# A nanobody against a KfrB domain-containing protein

The starting design was a 112-residue nanobody directed at a KfrB domain-containing protein from Neisseria gonorrhoeae. All structures and binding outcomes described here were computational predictions, and none was measured.

Target sequence: MEAEKQRVLVLNKQHLFETEKDGKWITQAVKPAPANMKPGIYLLHTAKSPQDSVRYEGQIVFQNDSYVYQKTRQSIVTYPCPLSAPVPSVGEVV

Starting design: EVQLVESGGGLVQAGGSLRLSCVASGITLSIGFMAWYRQPPGNERDWVATILNTRTYYADSVKGRFTVSRDNAKNTLYLQMNSLEPEDTATYYCWDAGRKIWGQGTLVTVSS

Predicted complex (target, then binder):
Amino acid sequence: MEAEKQRVLVLNKQHLFETEKDGKWITQAVKPAPANMKPGIYLLHTAKSPQDSVRYEGQIVFQNDSYVYQKTRQSIVTYPCPLSAPVPSVGEVV
Amino acid sequence: EVQLVESGGGLVQAGGSLRLSCVASGITLSIGFMAWYRQPPGNERDWVATILNTRTYYADSVKGRFTVSRDNAKNTLYLQMNSLEPEDTATYYCWDAGRKIWGQGTLVTVSS
């Protein structure tokens, strides 16, 4: 059994949140993309929890009611965010 | 085994100040994403403030009155609360996103 794959696709100034079902990517939500967010694919399902005492810098690429996703130089880090705290905006570099 | 412990709560008159502390036991606090939440009596837990690296963020209801900060040498997260109002009465919790844990809470009661 494989975990459900999730991604953000940035294309034509749009931010598409997509999930993979039965080999097909299905768009779940579309928003305007922040101007400073590079076009491309951001594989959210590859995200890891942050390691202790490691500072991560990078752009917020997705958030929902439970998680915030930050793209670092090499990877995506996810932070649980209970109760929908909308603290970093998508596109913000932190 | 791993715990966050809040302290500094208590009874204070409106207009007063309190400083809350959140100390990690048995681990080094994450230097990434930490936050303060509060639960008013009979209500759900609400977001108050966040610190992510060096950036700080605040709910509109506390902006300008509350300040979140971190002292890594003391392994402590702080919430400085000024100009307190009765509506700030709540149990305050810290949250460590890296470890996905809540503290036990510290009660703040603001009297008119």
């Amino acid at each position: 059994m494989e975990a459900e794959k999730q991604r953000v696709l940035v294309l034509n100034k749009q931010h598409l949140f997509e999930t993979e079902k039965d080999g097909k990517w299905i768009t779940q939500a579309v928003k305007p993309a922040p101007a400073n967010m590079k076009p491309g694919i951001y594989l959210l399902h590859t995200a890891k929890s942050p390691q202790d005492s490691v500072r991560y810098e990078g752009q917020i690429v997705f958030q929902n009611d439970s998680y915030v996703y930050q793209k670092t130089r090499q990877s995506i880090v996810t932070y649980p965010c209970p109760l929908s705290a909308p603290v970093p905006s998508v596109g913000e570099v932190v | 085994e791993v715990q966050l412990v809040e302290s500094g709560g208590g009874l204070v008159q409106a207009g007063g100040s309190l400083r809350l502390s959140c100390v990690a036991s048995g681990i080094t606090l994450s230097i990434g994403f930490m936050a303060w939440y509060r639960q008013p009596p009979g209500n759900e837990r609400d977001w108050v403030a966040t610190i992510l690296n060096t950036r700080t963020y605040y709910a509109d209801s506390v902006k300008g009155r509350f300040t979140v900060s971190r002292d890594n040498a003391k392994n402590t997260l702080y919430l400085q609360m000024n100009s307190l109002e009765p509506e700030d009465t709540a149990t305050y919790y810290c949250w460590d996103a890296g470890r996905k844990i809540w503290g036990q809470g510290t009660l703040v009661t603001v009297s008119s």

Residues are numbered sequentially along each chain, without an antibody numbering scheme.

The nanobody used all three CDR loops and part of its framework. Its F33, Y37, R45, W47, W95, K100 and W102 lay along the target's proline-rich stretch from Y79 to V87. Binder I31, N53 and R99 met the target loop spanning D52 to Y56. In CDR2, L52 rested on target P88 and V94, while binder R55 and Y57 engaged target E92.

## 1. K100→N

With K100→N in CDR3, computed binding went down. Lysine had packed against target P80, a contact its long methylene chain may have suited better than a short amide. The variant could not be placed reliably on the target, so its new contacts were unknown.

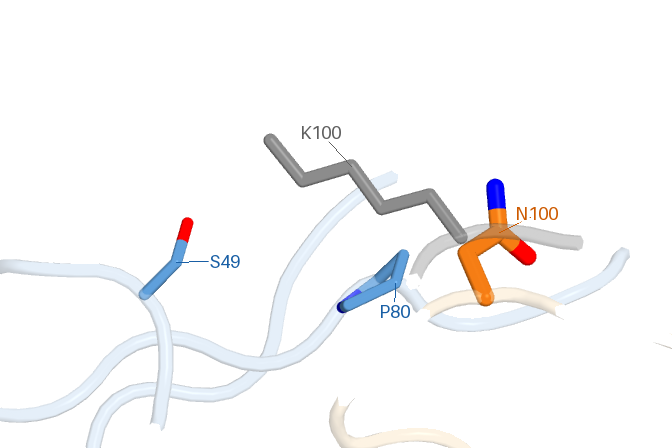
K100→N near target S49 and P80, with the old side chain in gray, the new one in orange and target residues in blue. Each close-up shows one of several predicted models, with close polar atoms joined by dashes; the description keeps to bonds found in a majority of the models.

## 2. K100→Y

K100→Y weakened the modelled interaction. Aromatic rings often stack well on proline, yet exchanging the lysine on target P80 for tyrosine left the binding mode uncertain. Lysine's flexibility or charge may have mattered, since both replacements lacked them. The starting sequence remained the working design.

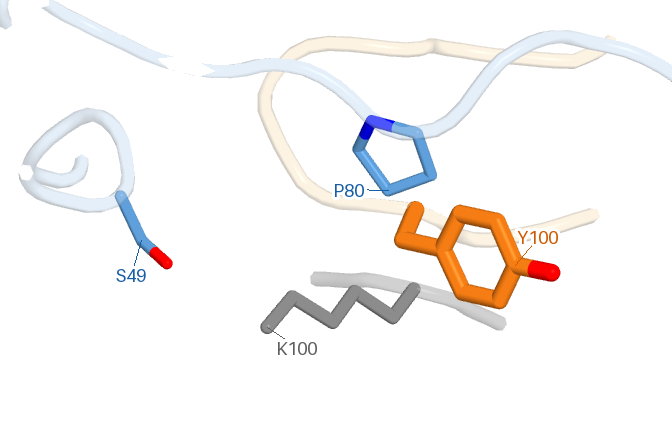
K100→Y beside target S49 and P80.

## 3. F33→Y/T50→L

Computed binding fell with F33→Y/T50→L. In CDR1, F33 had packed on target Y79 and C81, whereas T50 in CDR2 only grazed target V87. An added hydroxyl or extra bulk might have disturbed this nonpolar surface, but no dependable model of the complex emerged to separate them. Neither mutation was kept.

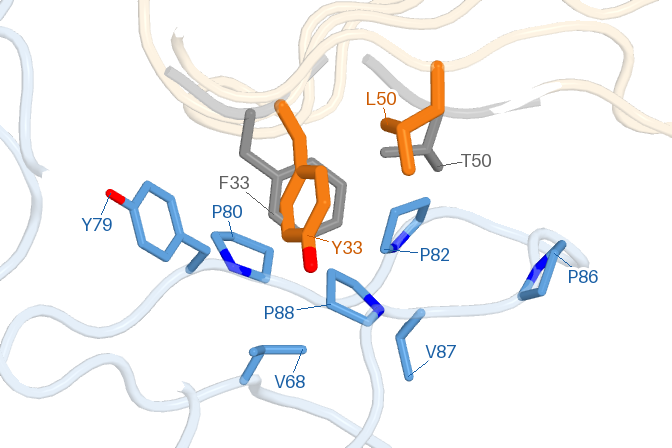
F33→Y/T50→L among target V68, Y79, P82 and P86 to P88.

## 4. I31→Y

I31→Y in CDR1 made the modelled interaction much stronger. Tyrosine covered the same target residues as isoleucine, S53, V54 and R55, perhaps fitting this partly polar loop better with its broad ring and hydroxyl.

The interface also shifted elsewhere. Binder F33 gained target P82, V87 and P88, while binder Y37 lost its packing and backbone hydrogen bond with target P82, and binder R45 left target L83. Some of the benefit may therefore have come from a reseating of the nanobody. This variant became the working design.

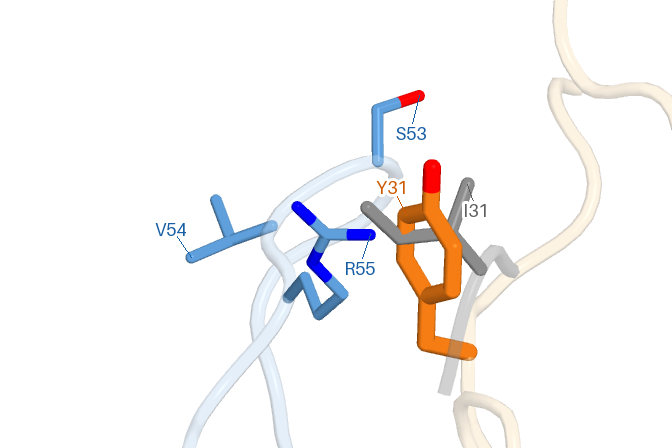
I31→Y against target S53, V54 and R55.

## 5. L52→F

Computed binding went up with L52→F. In the working design, this CDR2 leucine lay on target Y79 and P88. Phenylalanine kept both and reached target V94, which binder N53 now contacted too. The larger ring probably filled this hydrophobic patch more completely, and the mutation was carried forward.

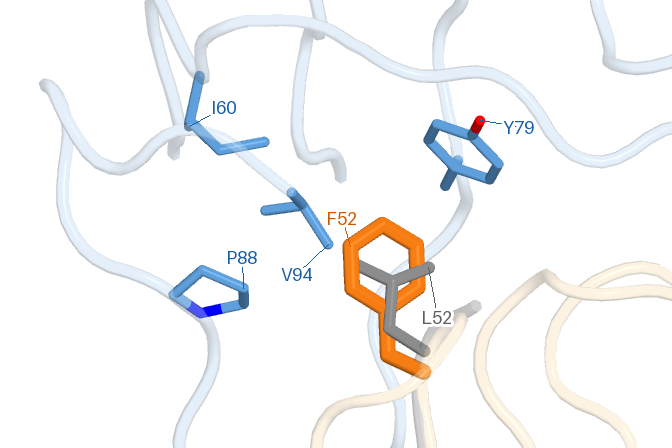
L52→F amid target I60, Y79, P88 and V94.

## 6. T50→N/A97→L

The pair T50→N/A97→L sent computed binding sharply down. Both original residues had been in only light contact with the target. Asparagine formed a hydrogen bond to the backbone of target P86, and leucine in CDR3 packed on target P80, C81 and P82.

Despite these additions, binder W95 and W102 lost target L83, and binder N53 lost target V94. Leucine may have wedged the surfaces apart, although asparagine could also have been responsible. The pair was discarded.

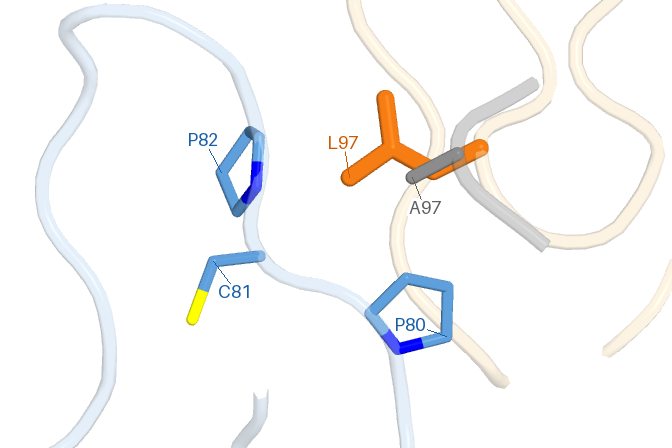
A97→L next to target P80, C81 and P82.

## 7. Y31→L/R99→H

The modelled interaction became much weaker with Y31→L/R99→H. Leucine still lay on target S53, V54 and R55. Histidine packed against and hydrogen-bonded to target D52, which the CDR3 arginine had hardly touched in this working design.

However, binder F33 lost target P82 and P88, and binder Y37 and R45 regained their starting contacts. This partial reversal of variant 4 pointed toward the missing tyrosine, without isolating it. Both mutations were dropped.

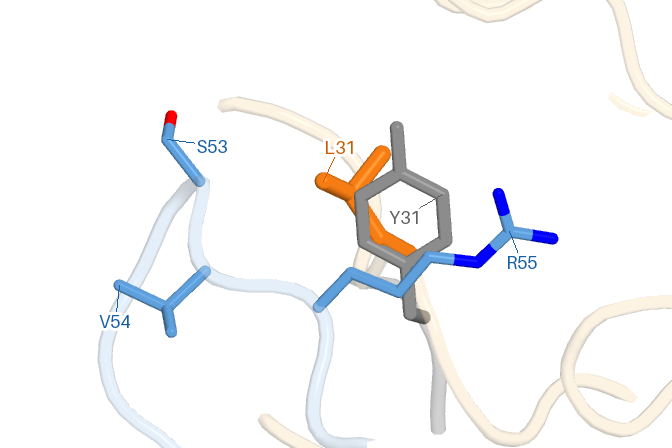
Y31→L facing target S53, V54 and R55.

## 8. Y31→F/A97→R

Y31→F/A97→R produced a large drop in computed binding. Phenylalanine preserved the packing on target S53, V54 and R55, and arginine hydrogen-bonded to the backbone of target C81. As in variant 6, binder W102 lost target L83 and binder N53 lost target V94.

The recurrence suggested that bulk at position 97 was disruptive, though the missing tyrosine hydroxyl could have contributed. The working design was unchanged.

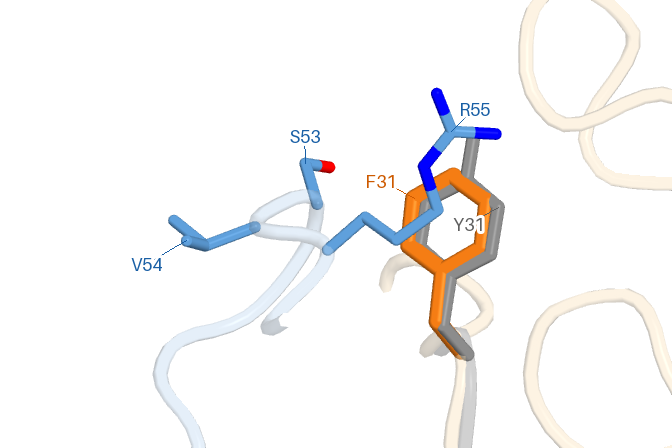
Y31→F alongside target S53, V54 and R55.

## 9. T50→I

T50→I left computed binding about the same. Threonine had brushed target P82 and A85, whereas isoleucine packed on both and on target P86, which binder Y57 also reached. The site accommodated a nonpolar side chain, but the added contact brought no evident benefit, and threonine stayed.

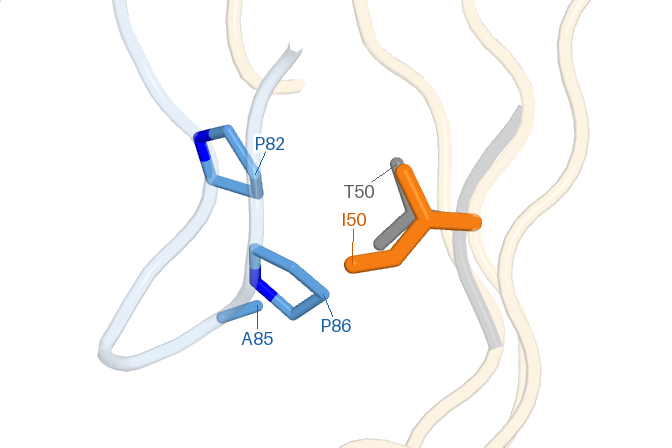
T50→I near target P82, A85 and P86.

## 10. A97→S/G98→L

With A97→S/G98→L, the modelled interaction grew stronger. Serine, like alanine, only skimmed target P80, C81 and P82. Leucine replaced a glycine that scarcely met target P80 and packed on both that proline and target P50. Binder T28 also gained a hydrogen bond to target S53.

Covering two proline rings with a hydrophobic side chain was a plausible source of the gain, although neither mutation was tried alone. Both entered the working design.

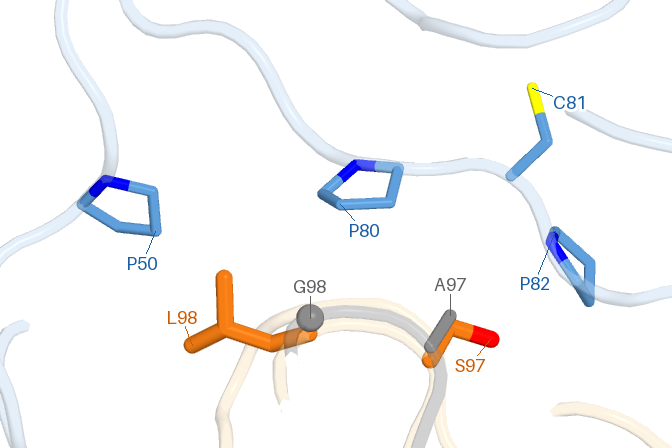
A97→S/G98→L beside target P50, P80, C81 and P82.

## 11. N53→F/S97→V

Computed binding dropped steeply with N53→F/S97→V. Phenylalanine kept the packing on target R55 but lost asparagine's hydrogen bond to the backbone of target Y56. Valine pressed on target P80 and P82, while binder F33 came away from target V68, V87 and P88.

Either the lost hydrogen bond or crowding at position 97 could have unsettled the interface. The variant was set aside.

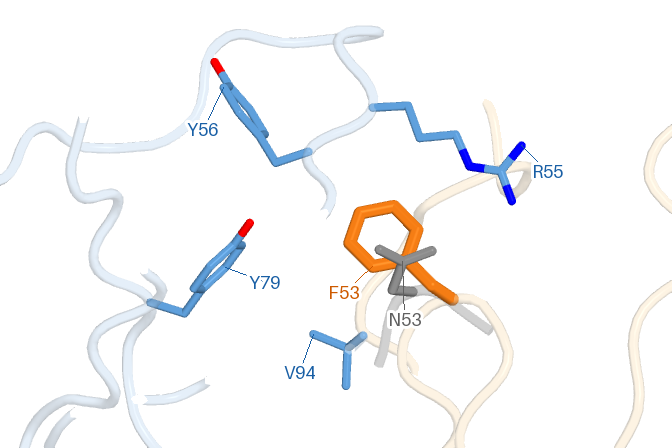
N53→F among target R55, Y56, Y79 and V94.

## 12. W95→Y

W95→Y in CDR3 made little difference to the modelled interaction. Tyrosine packed on target L83 as tryptophan had, suggesting that either ring sufficed. Binder S97 gained hydrogen bonds to the backbone of target P80 and C81, while binder T28 lost its bond to target S53. Tryptophan was retained.

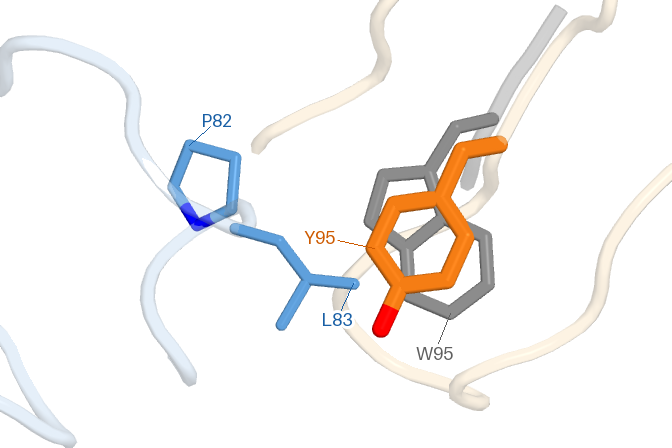
W95→Y next to target P82 and L83.

## 13. G32→H

Computed binding held steady with G32→H in CDR1. Histidine packed on target Y79, which glycine had only approached. Binder S30 formed a hydrogen bond to the backbone of target S53 as binder T28 lost its bond to that residue. The loop seemed to trade one contact for another, and glycine remained.

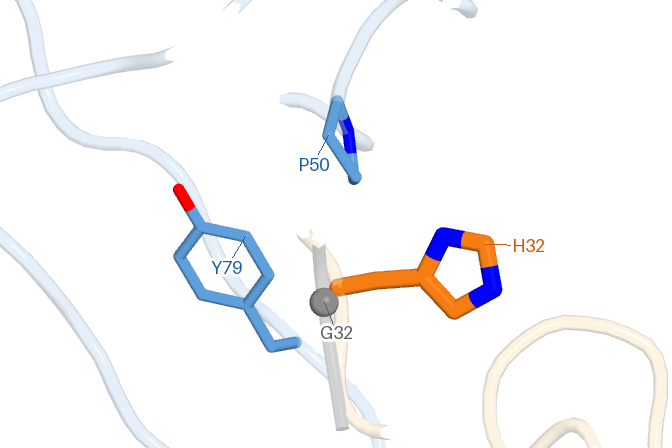
G32→H near target P50 and Y79.

## 14. L29→F/W95→Y

L29→F/W95→Y left the modelled interaction essentially unchanged. Leucine in CDR1 had made no persistent contact, and phenylalanine bonded to target S53 only backbone to backbone, which requires no aromatic ring. Tyrosine again covered target L83, with the same exchange of hydrogen bonds at binder S97 and T28 as in variant 12. Neither was adopted.

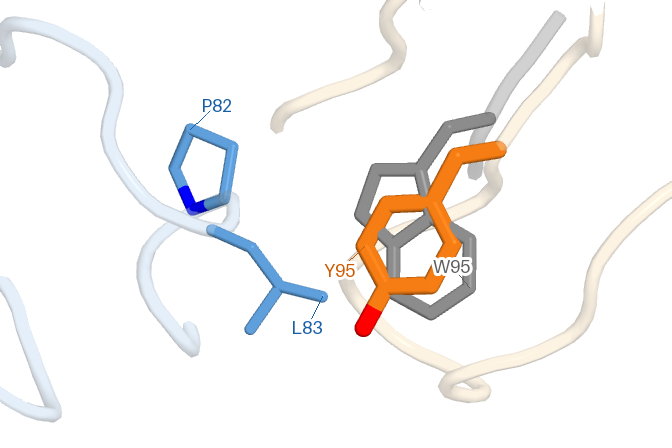
W95→Y by target P82 and L83.

## 15. G32→W/T54→Y

There was no appreciable change in computed binding with G32→W/T54→Y. Tryptophan spread across target P50, D52 and Y79, and tyrosine in CDR2 packed on target R55, where the original residues had offered little. Binder S30 again replaced T28 in bonding to target S53. The contacts did not explain why so much added packing went unrewarded, and the working design stood.

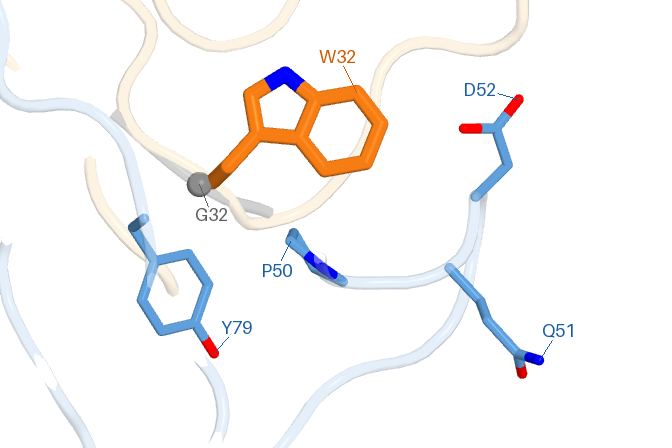
G32→W against target P50, Q51, D52 and Y79.

## 16. T50→L/R99→H

The modelled interaction stayed at a similar level with T50→L/R99→H. Leucine packed on target P82. Histidine gave up the salt bridge that arginine now made with target D52, suggesting that this charge pair was dispensable.

The mutations were not kept. Their tolerance here, albeit in a different background, cast more suspicion on F33→Y in variant 3 and Y31→L in variant 7.

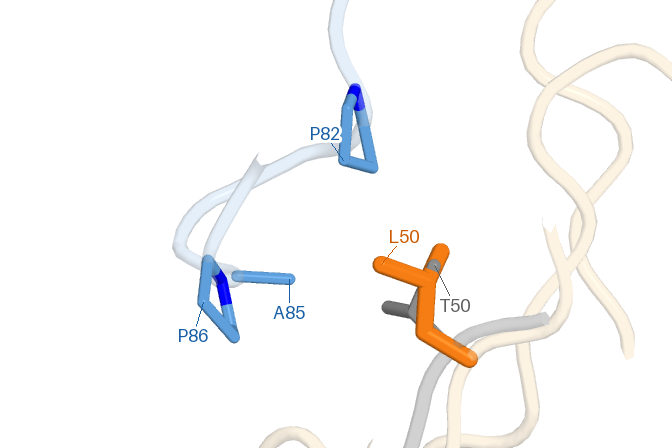
T50→L beside target P82, A85 and P86.

## 17. F33→W

F33→W weakened the modelled interaction greatly. Phenylalanine had sat among target V68, Y79, P82, V87 and P88. Tryptophan kept all but Y79, and binder F52 lost target P88. Taken with variant 3, this suggested a site closely matched to phenylalanine, where a larger ring disturbed neighboring packing. F33 stayed.

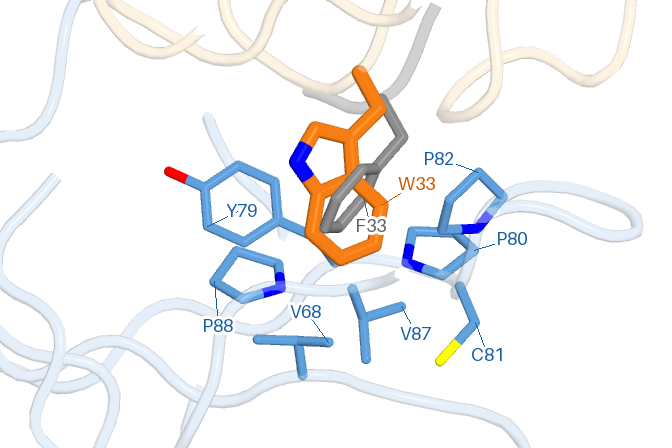
F33→W surrounded by target V68, Y79, P82, V87 and P88.

## 18. R55→K

Computed binding hardly moved with R55→K in the binder's CDR2. Lysine preserved the salt bridge to target E92 and the packing on target V94, losing only the hydrogen bond to the backbone of target V93. A long, positively charged side chain appeared sufficient. The working design kept arginine.

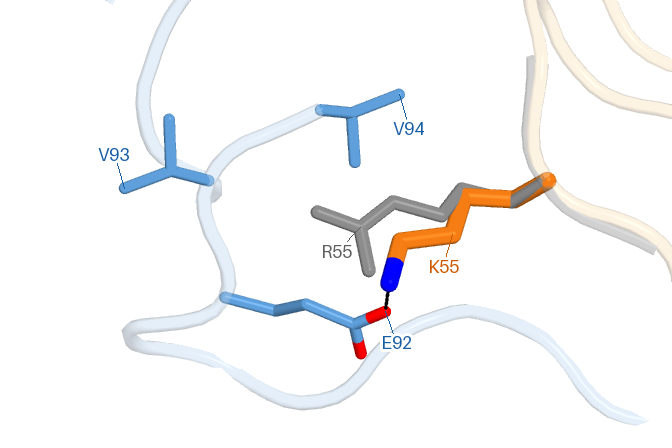
Binder R55→K facing target E92, V93 and V94.

## 19. F52→V

With F52→V, computed binding went far down. Phenylalanine had spanned target Y79, P88 and V94, whereas valine made only a glancing contact with target P88. Together with variant 5, this suggested that the patch needed reach as well as hydrophobicity. The mutation was not retained.

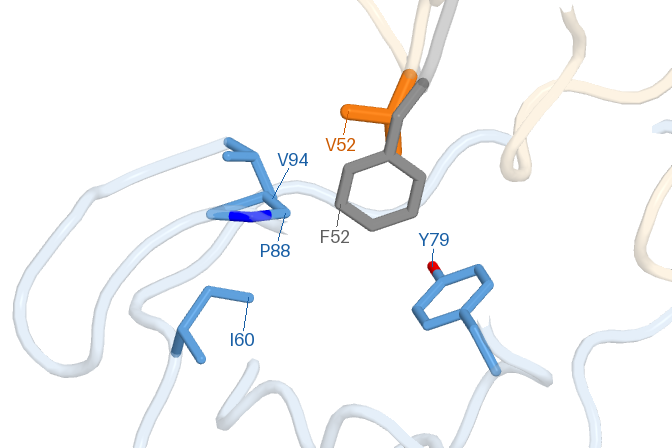
F52→V amid target I60, Y79, P88 and V94.

## What the predictions favored

The best design was variant 10, carrying I31→Y/L52→F/A97→S/G98→L, with a confidently modelled interface and much stronger computed binding than the start.

Final design: EVQLVESGGGLVQAGGSLRLSCVASGITLSYGFMAWYRQPPGNERDWVATIFNTRTYYADSVKGRFTVSRDNAKNTLYLQMNSLEPEDTATYYCWDSLRKIWGQGTLVTVSS

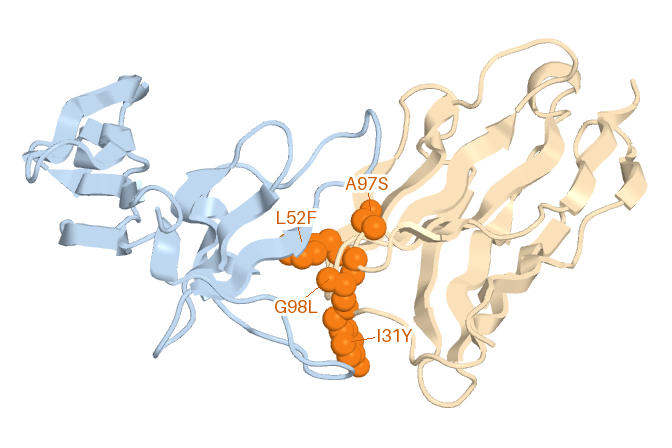
The final complex, with the target in pale blue, the binder in pale orange and side chains that differ from the start as orange spheres.

The predictions favored three aromatic anchors on the binder: tyrosine at 31 over target S53 to R55, phenylalanine at 33 among target V68, Y79, P82, V87 and P88, and phenylalanine at 52 reaching from target Y79 to V94. In CDR3, they favored a small residue at 97 together with leucine at 98, which covered target P50 and P80.

Around these anchors, binder Y37, W102 and either tryptophan or tyrosine at 95 covered target L83. Binder N53 bonded to the backbone of target Y56, and either arginine or lysine at binder position 55 paired with target E92. Added bulk at binder positions 29, 32, 50 and 54 brought no predicted gain.

The changes to avoid were enlarging F33, shrinking F52 and, as tested on the starting design, replacing K100 with asparagine or tyrosine. Removing Y31 or N53, or placing anything larger than serine at 97, also accompanied large predicted losses, though only in paired mutations.